# Designing a minibinder against a MaoC-like domain

The target is a bacterial MaoC-like domain-containing protein.

Target sequence: MSMNTLFEEIAVGQSASLSTALTQDILDAFVKVSGDCNPAHTDPSYAASTPLKAVVGHGIWTASIISRILGTRFPGPGTIYLGQTLKFKRPVYLGDEITGTVTVSQKDEKGKVWLETTVMNQKGETVLEGEAVILAPTRRYALPG

Starting binder sequence: QDYAAMSYDELLRAYAQLKQEKNAIEAAMEAGEAGPNAEDDSMDLLTRMMRVLQLIGAKLEEMRRQQQ

Predicted starting complex, target first:
């Protein structure tokens, strides 16, 4: 049984990654939950006519892999997500595989942790980058799934 | 640059310098003033920043063990 990581166990330079693919089912679900029905995400004929040339995922969905890592893997349950900066570098297309990575850059004395956060596509290209700020867990919990 | 040979203090300065350089390239790209290699340079700096952070973490862990 894998467990979360407590504040005192977190080290500068510690890192975690997770991969997922942008499937049609995921794209449709995110349209529903967000309400973002821009035809760049929903209409292949429309999307083909844009400079992006094909249906693209929502930039915020791509960023959500960071939340998934922080909340379910490292540090895991008990993490409070305080802030996130984002720069969107490249689109994510339907069918792309993305890999999010978080790397601890700083800790304070009061439970805050800063992380460099990146997401890359299957070609090794950066699609977004930024910094997360969290409050690390103080109690032990099992990792989900 | 041989980051593995650096002291803890040298690594901290290296991280700060790398971050400053990356922020400058990113600002130039946002202003439309960056050269043709800016994206690759920014990615290289990010990779080096993450490498330096891992070495900083290793130095801190080593220091903690030696004080027990």
């Amino acid at each position: 049984m894998s467990m979360n990581t407590l504040f005192e166990e977190i080290a500068v330079g510690q890192s975690a990654s997770l991969s997922t693919a942008l499937t049609q089912d995921i794209l449709d679900a995110f349209v529903k939950v967000s309400g973002d029905c821009n035809p760049a995400h929903t209409d292949p004929s429309y999307a083909a006519s844009t400079p992006l040339k094909a249906v693209v995922g929502h930039g915020i969905w791509t960023a959500s892999i960071i939340s998934r890592i922080l909340g379910t893997r490292f540090p895991g349950p008990g993490t409070i997500y305080l802030g996130q900066t984002l720069k969107f570098k490249r689109p994510v297309y339907l069918g792309d595989e993305i890999t999010g990575t978080v790397t601890v850059s700083q800790k304070d004395e009061k439970g805050k942790v800063w992380l460099e956060t990146t997401v890359m596509n299957q070609k090794g290209e950066t699609v977004l980058e930024g910094e997360a700020v969290i409050l690390a867990p103080t109690r032990r919990y099992a990792l989900p799934g | 640059q041989d980051y593995a040979a650096m002291s803890y203090d040298e690594l901290l300065r290296a991280y700060a310098q790398l971050k400053q350089e990356k922020n400058a390239i990113e600002a130039a790209m946002e202003a439309g003033e960056a050269g043709p290699n800016a994206e690759d340079d920014s990615m290289d700096l990010l990779t080096r920043m993450m490498r330096v952070l891992q070495l900083i973490g290793a130095k801190l862990e080593e220091m903690r063990r030696q004080q027990q």

However plausible they seem, all structures and binding effects described here are computed, not measured.

## 1. G57->F

The first candidate mutates G57, in the binder's second helix, which forms a backbone-to-backbone hydrogen bond with target V12. Predicted affinity is lower than for the starting design, which remains the reference, or best design so far. No reliable binding pose emerges. An aromatic ring may be too bulky where the two backbones approach so closely.

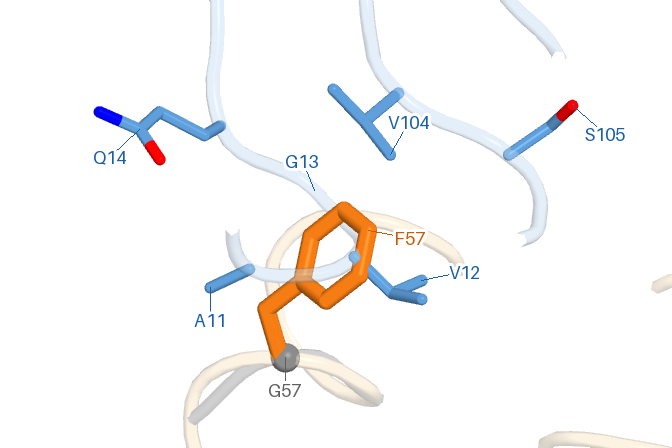
G57->F is overlaid on the reference pose near target V12 and G13, with the old residue gray, the new one orange and target residues blue. The close-ups each come from a single predicted structure, whose polar contacts are dashed; the discussion ignores those that don't recur across predictions.

## 2. E26->R/E39->F

E26, in the first helix, forms a salt bridge with target K89 and lies near the like-charged target E129. E39, in the second, pairs with target R90. The candidate ranks lower, and its placement is uncertain. Removing two acids that face basic residues plausibly costs attraction, although either mutation could be responsible.

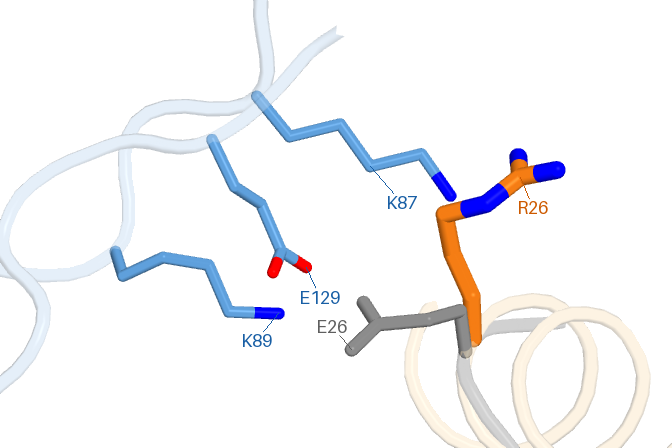
E26->R is overlaid on the reference pose beside target K87, K89 and E129.

## 3. E39->A/Q54->E

Here the E39 salt bridge to target R90 is tested together with Q54, a second-helix residue that grazes target G13. The pair is predicted to diminish binding and yields no dependable pose. Alanine cannot form the salt bridge, but the new charge at position 54 may also contribute.

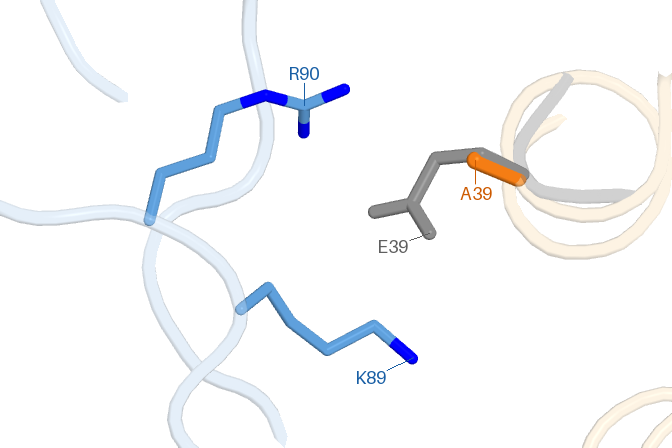
E39->A is overlaid on the reference pose near target K89 and R90.

## 4. K22->Q/L46->M

K22, in the first helix, pairs with target E129 while lying close to target K89. L46, in the second, rests against target T118. The modelled interface deteriorates, leaving the binder without a well-defined position. Glutamine gives up an attraction along with a repulsion, and flexible methionine may fit less snugly than leucine.

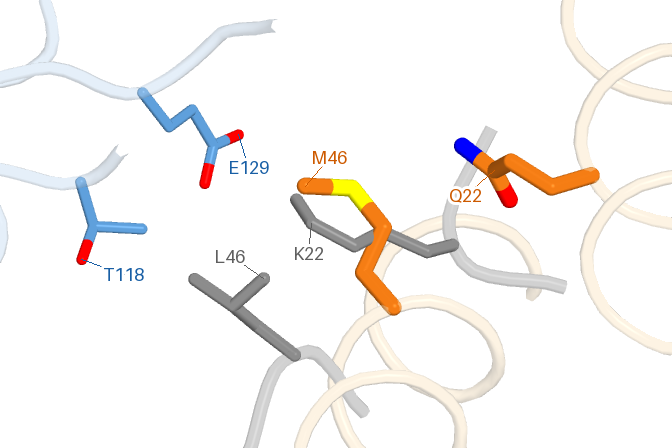
L46->M and K22->Q are shown with target T118 and E129.

## 5. K19->E/E26->K/M43->W/L53->H

In the first helix, K19 bridges target E116 and E131, and E26 pairs with target K89. In the second, M43 brushes target M120, G124 and T126, and L53 lies against target T103 and S105. This combination is predicted to be deleterious, with no trustworthy pose. Both charge reversals would turn salt bridges into repulsions, a likely cost that cannot be separated from the other mutations.

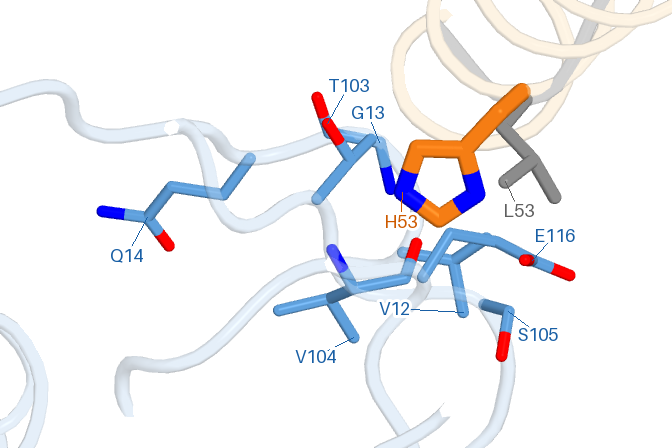
L53->H is overlaid on the reference pose near target T103, S105 and E116.

## 6. G57->Y

Tyrosine replaces the glycine whose backbone bonds to target V12. The candidate ranks lower and cannot be placed with confidence. The agreement with phenylalanine suggests that a large ring fits poorly here, with or without a hydroxyl group.

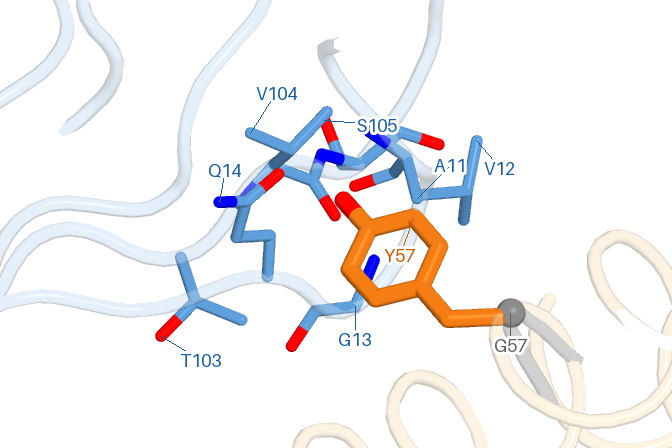
G57->Y is overlaid on the reference pose beside target V12, G13 and Q14.

## 7. L46->I/Q54->N

L46 contacts target T118, while Q54 only skims target G13. Predicted affinity is lower, and the binding geometry is unresolved. Both mutations are conservative, but isoleucine branches closer to the backbone and asparagine is shorter, so either could disturb the fit.

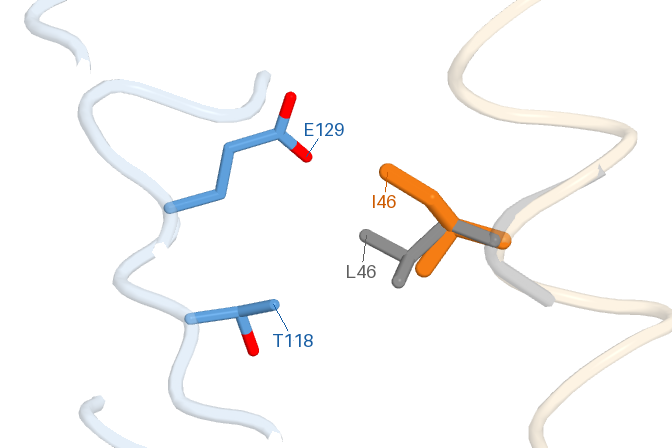
L46->I is overlaid on the reference pose next to target T118 and E129.

## 8. M49->E

M49, in the second helix, makes marginal contact with target E116. The mutation is predicted to diminish binding, and no convincing pose is found. A carboxylate beside E116 would probably be repelled, so even a light contact can restrict the choice of side chain.

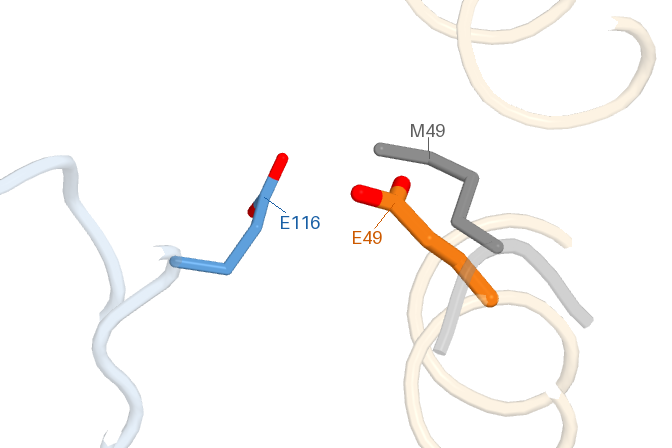
M49->E is shown with target E116.

## 9. K22->R

This candidate keeps the positive charge of K22, which pairs with target E129 near target K89. The modelled interface deteriorates, and the pose becomes uncertain. Charge alone is apparently insufficient: arginine's broader end group may fit less well between these target residues.

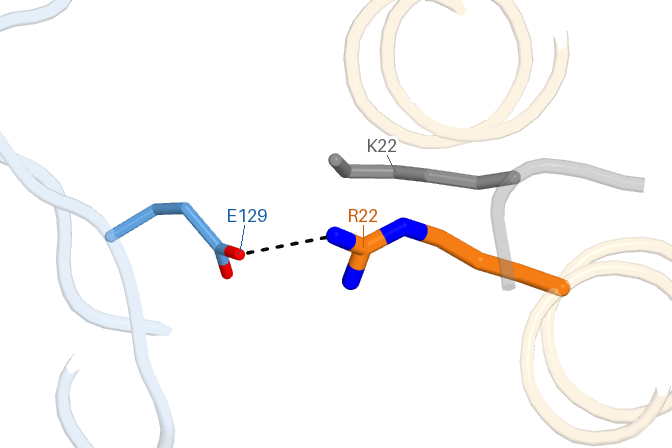
K22->R is shown with target E129.

## 10. L12->R/G57->N

L12, in the first helix, has no persistent target contact, and G57 makes the backbone hydrogen bond to target V12. Predicted affinity is far higher, and this candidate becomes the reference.

N57 hydrogen-bonds to the backbone of target V12 and packs against target G13, while binder R12 lightly touches target V12, S105 and Q106. Elsewhere, binder Y15 gains packing against target S105 and E116, and binder E39 switches its salt bridge from target R90 to K89. A small polar side chain may suit exposed backbone better than a ring does, but neither mutation can be credited alone.

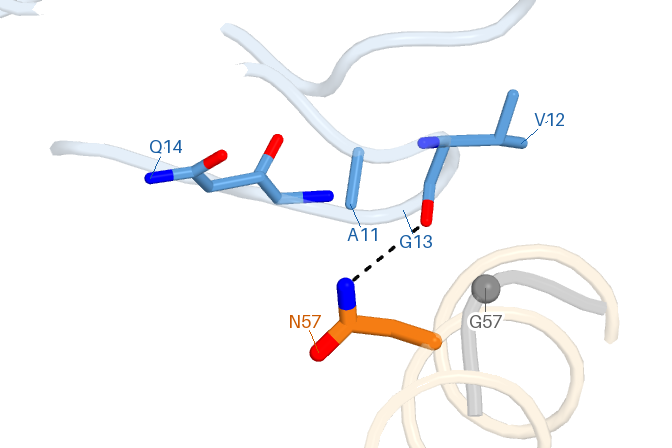
G57->N is shown with target A11, V12, G13 and Q14.

## 11. K19->T/S42->D/L46->V/L60->E

K19 pairs with target E116 and E131. Along the second helix, S42 grazes target K89 and E129, L46 meets target T118, and L60 covers target V12. The candidate ranks far lower and has no reliable pose. Losing the lysine's salt bridges, shortening residue 46 or introducing either acid could each contribute.

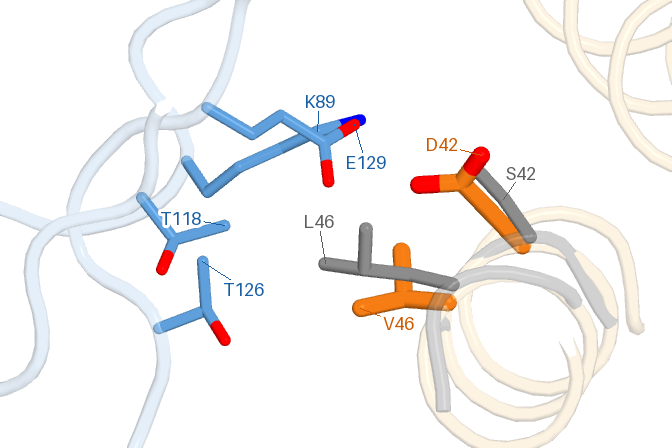
L46->V and S42->D are overlaid on the reference pose near target K89, T118, T126 and E129.

## 12. M50->F/I56->M

Both positions lie in the second helix, M50 against target T103 and E116, and I56 against target V12. The modelled interface deteriorates sharply, with no clear placement of the binder. All these side chains are hydrophobic, so shape is the likelier problem, perhaps because a rigid ring cannot follow the strand surface as methionine does.

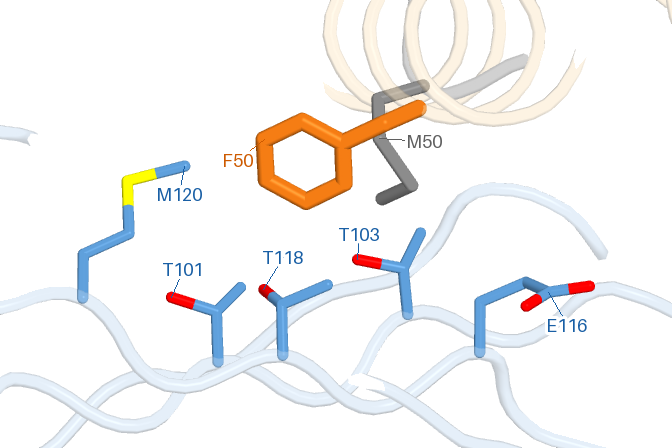
M50->F is shown among target T103, E116, T118 and M120.

## 13. M29->S/E39->R

M29, in the first helix, just reaches target K89, the salt-bridge partner of E39. Together the mutations are predicted to be strongly deleterious. S29 makes no lasting contact, and R39 hydrogen-bonds to the backbone of K89 but brings its positive charge close to target R90. Binder M49 also loses its packing against target E116. The new hydrogen bond probably cannot repay the exchange of attraction for repulsion, though serine may share the blame.

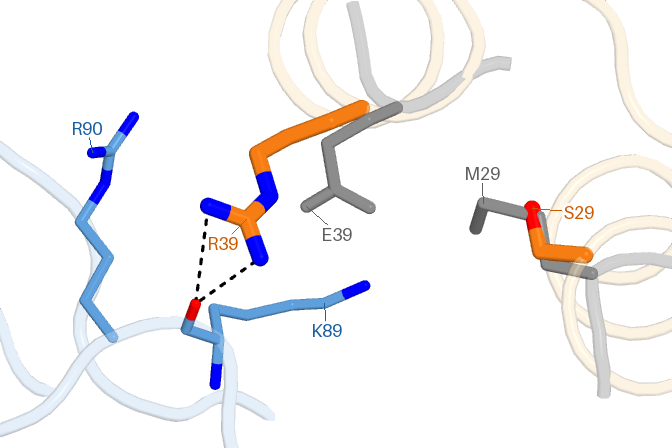
E39->R and M29->S are shown with target K89 and R90.

## 14. L60->G

Glycine removes the L60 side chain, which packs against target V12. The mutation is predicted to boost binding, and the candidate becomes the reference. G60 has no steady target contact, and binder K22 no longer sits close to target K89. That distant relief of repulsion might help, but the contacts do not really explain the gain, especially as glycine usually destabilizes helices.

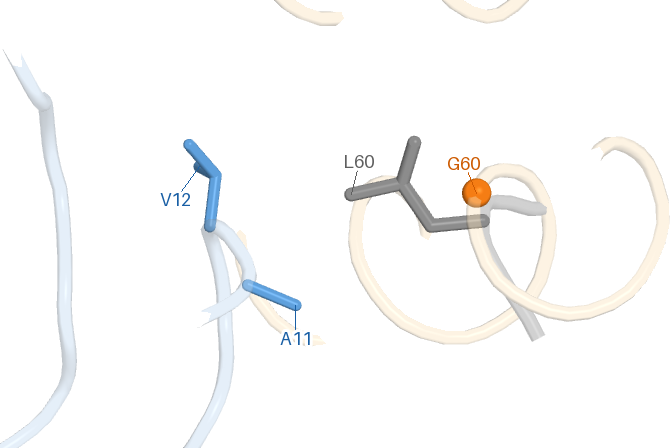
L60->G is shown with target A11 and V12.

## 15. Y8->L/K22->R/E30->F/E39->W

Y8, early in the first helix, brushes target V12. K22, E30 and E39 form salt bridges with target E129, K87 and K89, respectively. Predicted affinity is much lower, and no credible pose remains. Aromatic rings cannot supply the charge of the two acids, and K22->R is already unfavorable alone in the starting design, so several causes are plausible.

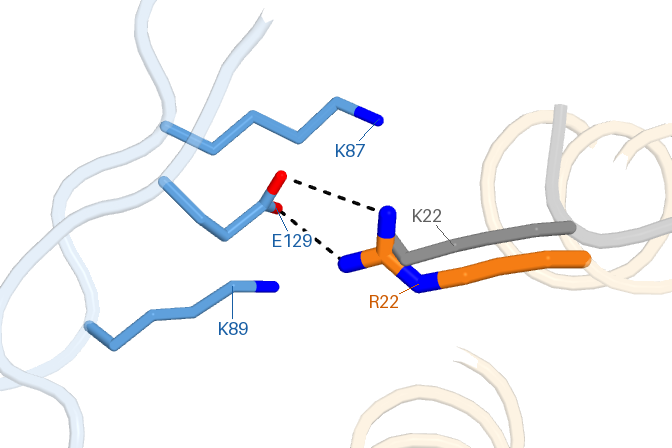
K22->R is shown with target K87, K89 and E129.

## 16. Y8->R/K19->R/L46->S/L53->I

Y8 lightly contacts target V12, and K19 bridges target E116 and E131. L46 lies against target T118 and E129, and L53 against target T103, S105 and E116. This candidate ranks much lower, with its position on the target in doubt. Shrinking one leucine and reshaping the other may loosen the packing on the strands, although the arginines could matter too.

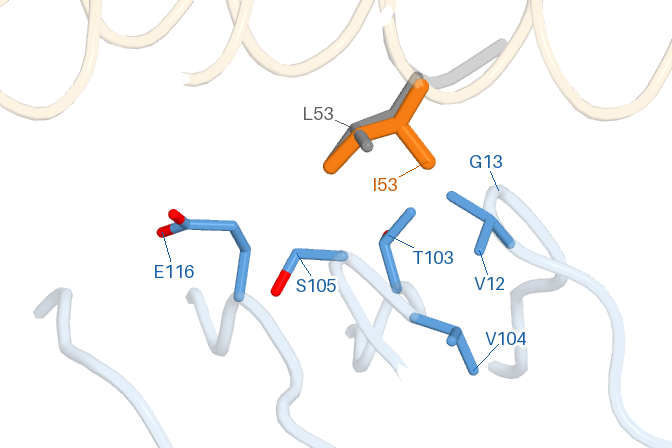
L53->I is overlaid on the reference pose near target T103, S105 and E116.

## 17. M43->A/N57->G

M43 now packs against target T126, while N57 bonds to the backbone of target V12 and contacts target G13. The pair is predicted to be about neutral, and the reference is retained. A43 has no stable contact, G57 only grazes V12 and G13, and binder K22 again approaches target K89. Unless the two effects cancel, neither original side chain is essential here, which cautions against attributing the gain in candidate 10 to asparagine alone.

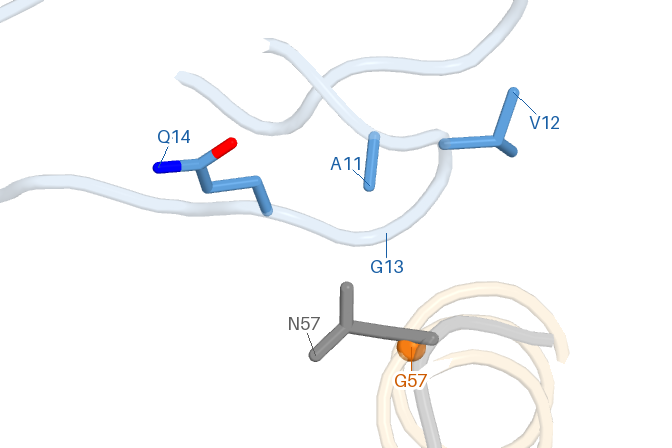
N57->G is shown with target A11, V12, G13 and Q14.

## 18. A16->F/M43->S/D44->N/R48->Q

A16, in the first helix, and D44 and R48, in the second, have no consistent target contacts, whereas M43 rests on target T126. The modelled interface improves, making this candidate the reference. F16 packs against target Q106, while S43, N44 and Q48 form no steady contacts, and binder K22 is again near target K89. The ring plausibly adds useful contact area, but its effect is not isolated from the other mutations.

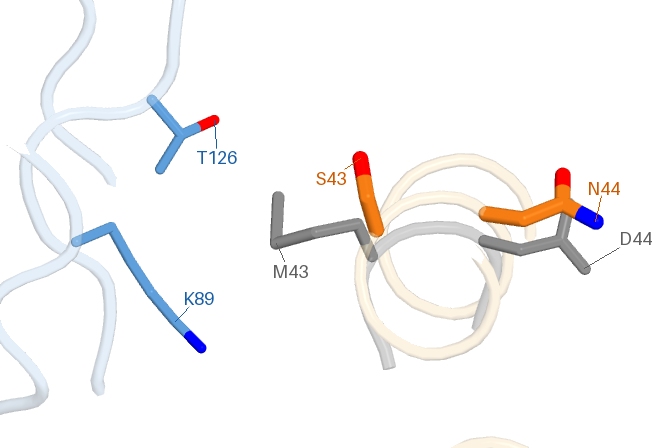
M43->S and D44->N are shown with target K89 and T126.

## The final design and what the target favors

Candidate 18 is the best overall, ranking far higher than the starting design with a confidently modelled interface. It carries L12->R/A16->F/M43->S/D44->N/R48->Q/G57->N/L60->G.

Final binder sequence: QDYAAMSYDELRRAYFQLKQEKNAIEAAMEAGEAGPNAEDDSSNLLTQMMRVLQLINAKGEEMRRQQQ

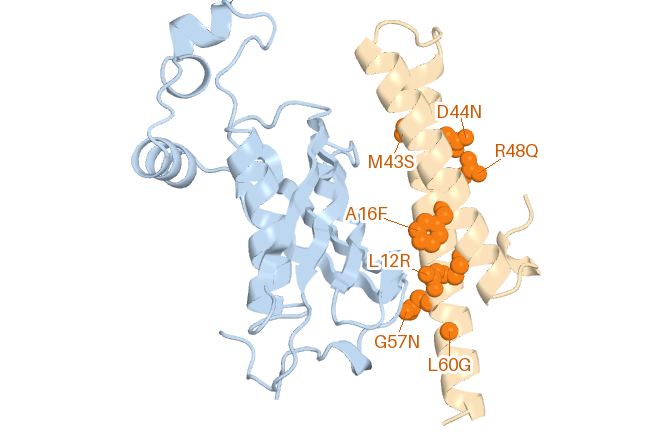
The final complex is shown with the target pale blue, the binder pale orange and the side chains that differ from the start as orange spheres.

The predictions favor complementary charges across the target's strands and the neighboring loop. Binder K19 meets target E116 and E131, and binder K22 meets target E129, with lysine preferred to arginine at position 22. Binder E30 pairs with target K87, and binder E26 and E39 with target K89.

They also favor keeping the shapes of the second helix's hydrophobic side chains: L46 on target T118 and E129, M49 and M50 on target E116, L53 on target T103 and S105, and I56 on target V12. Many of these preferences rest on combined mutations and are therefore tentative.

The first helix adds Y15, which packs on target S105 and hydrogen-bonds to target E116, along with R12 against target V12 and F16 against target Q106. Small residues suit binder position 57, where asparagine or glycine is tolerated, and position 60, where glycine is preferred to leucine. Position 43 appears not to need a large side chain.

The predictions argue against aromatic rings at binder position 57, an acid at position 49, and removing or reversing the charges that form salt bridges.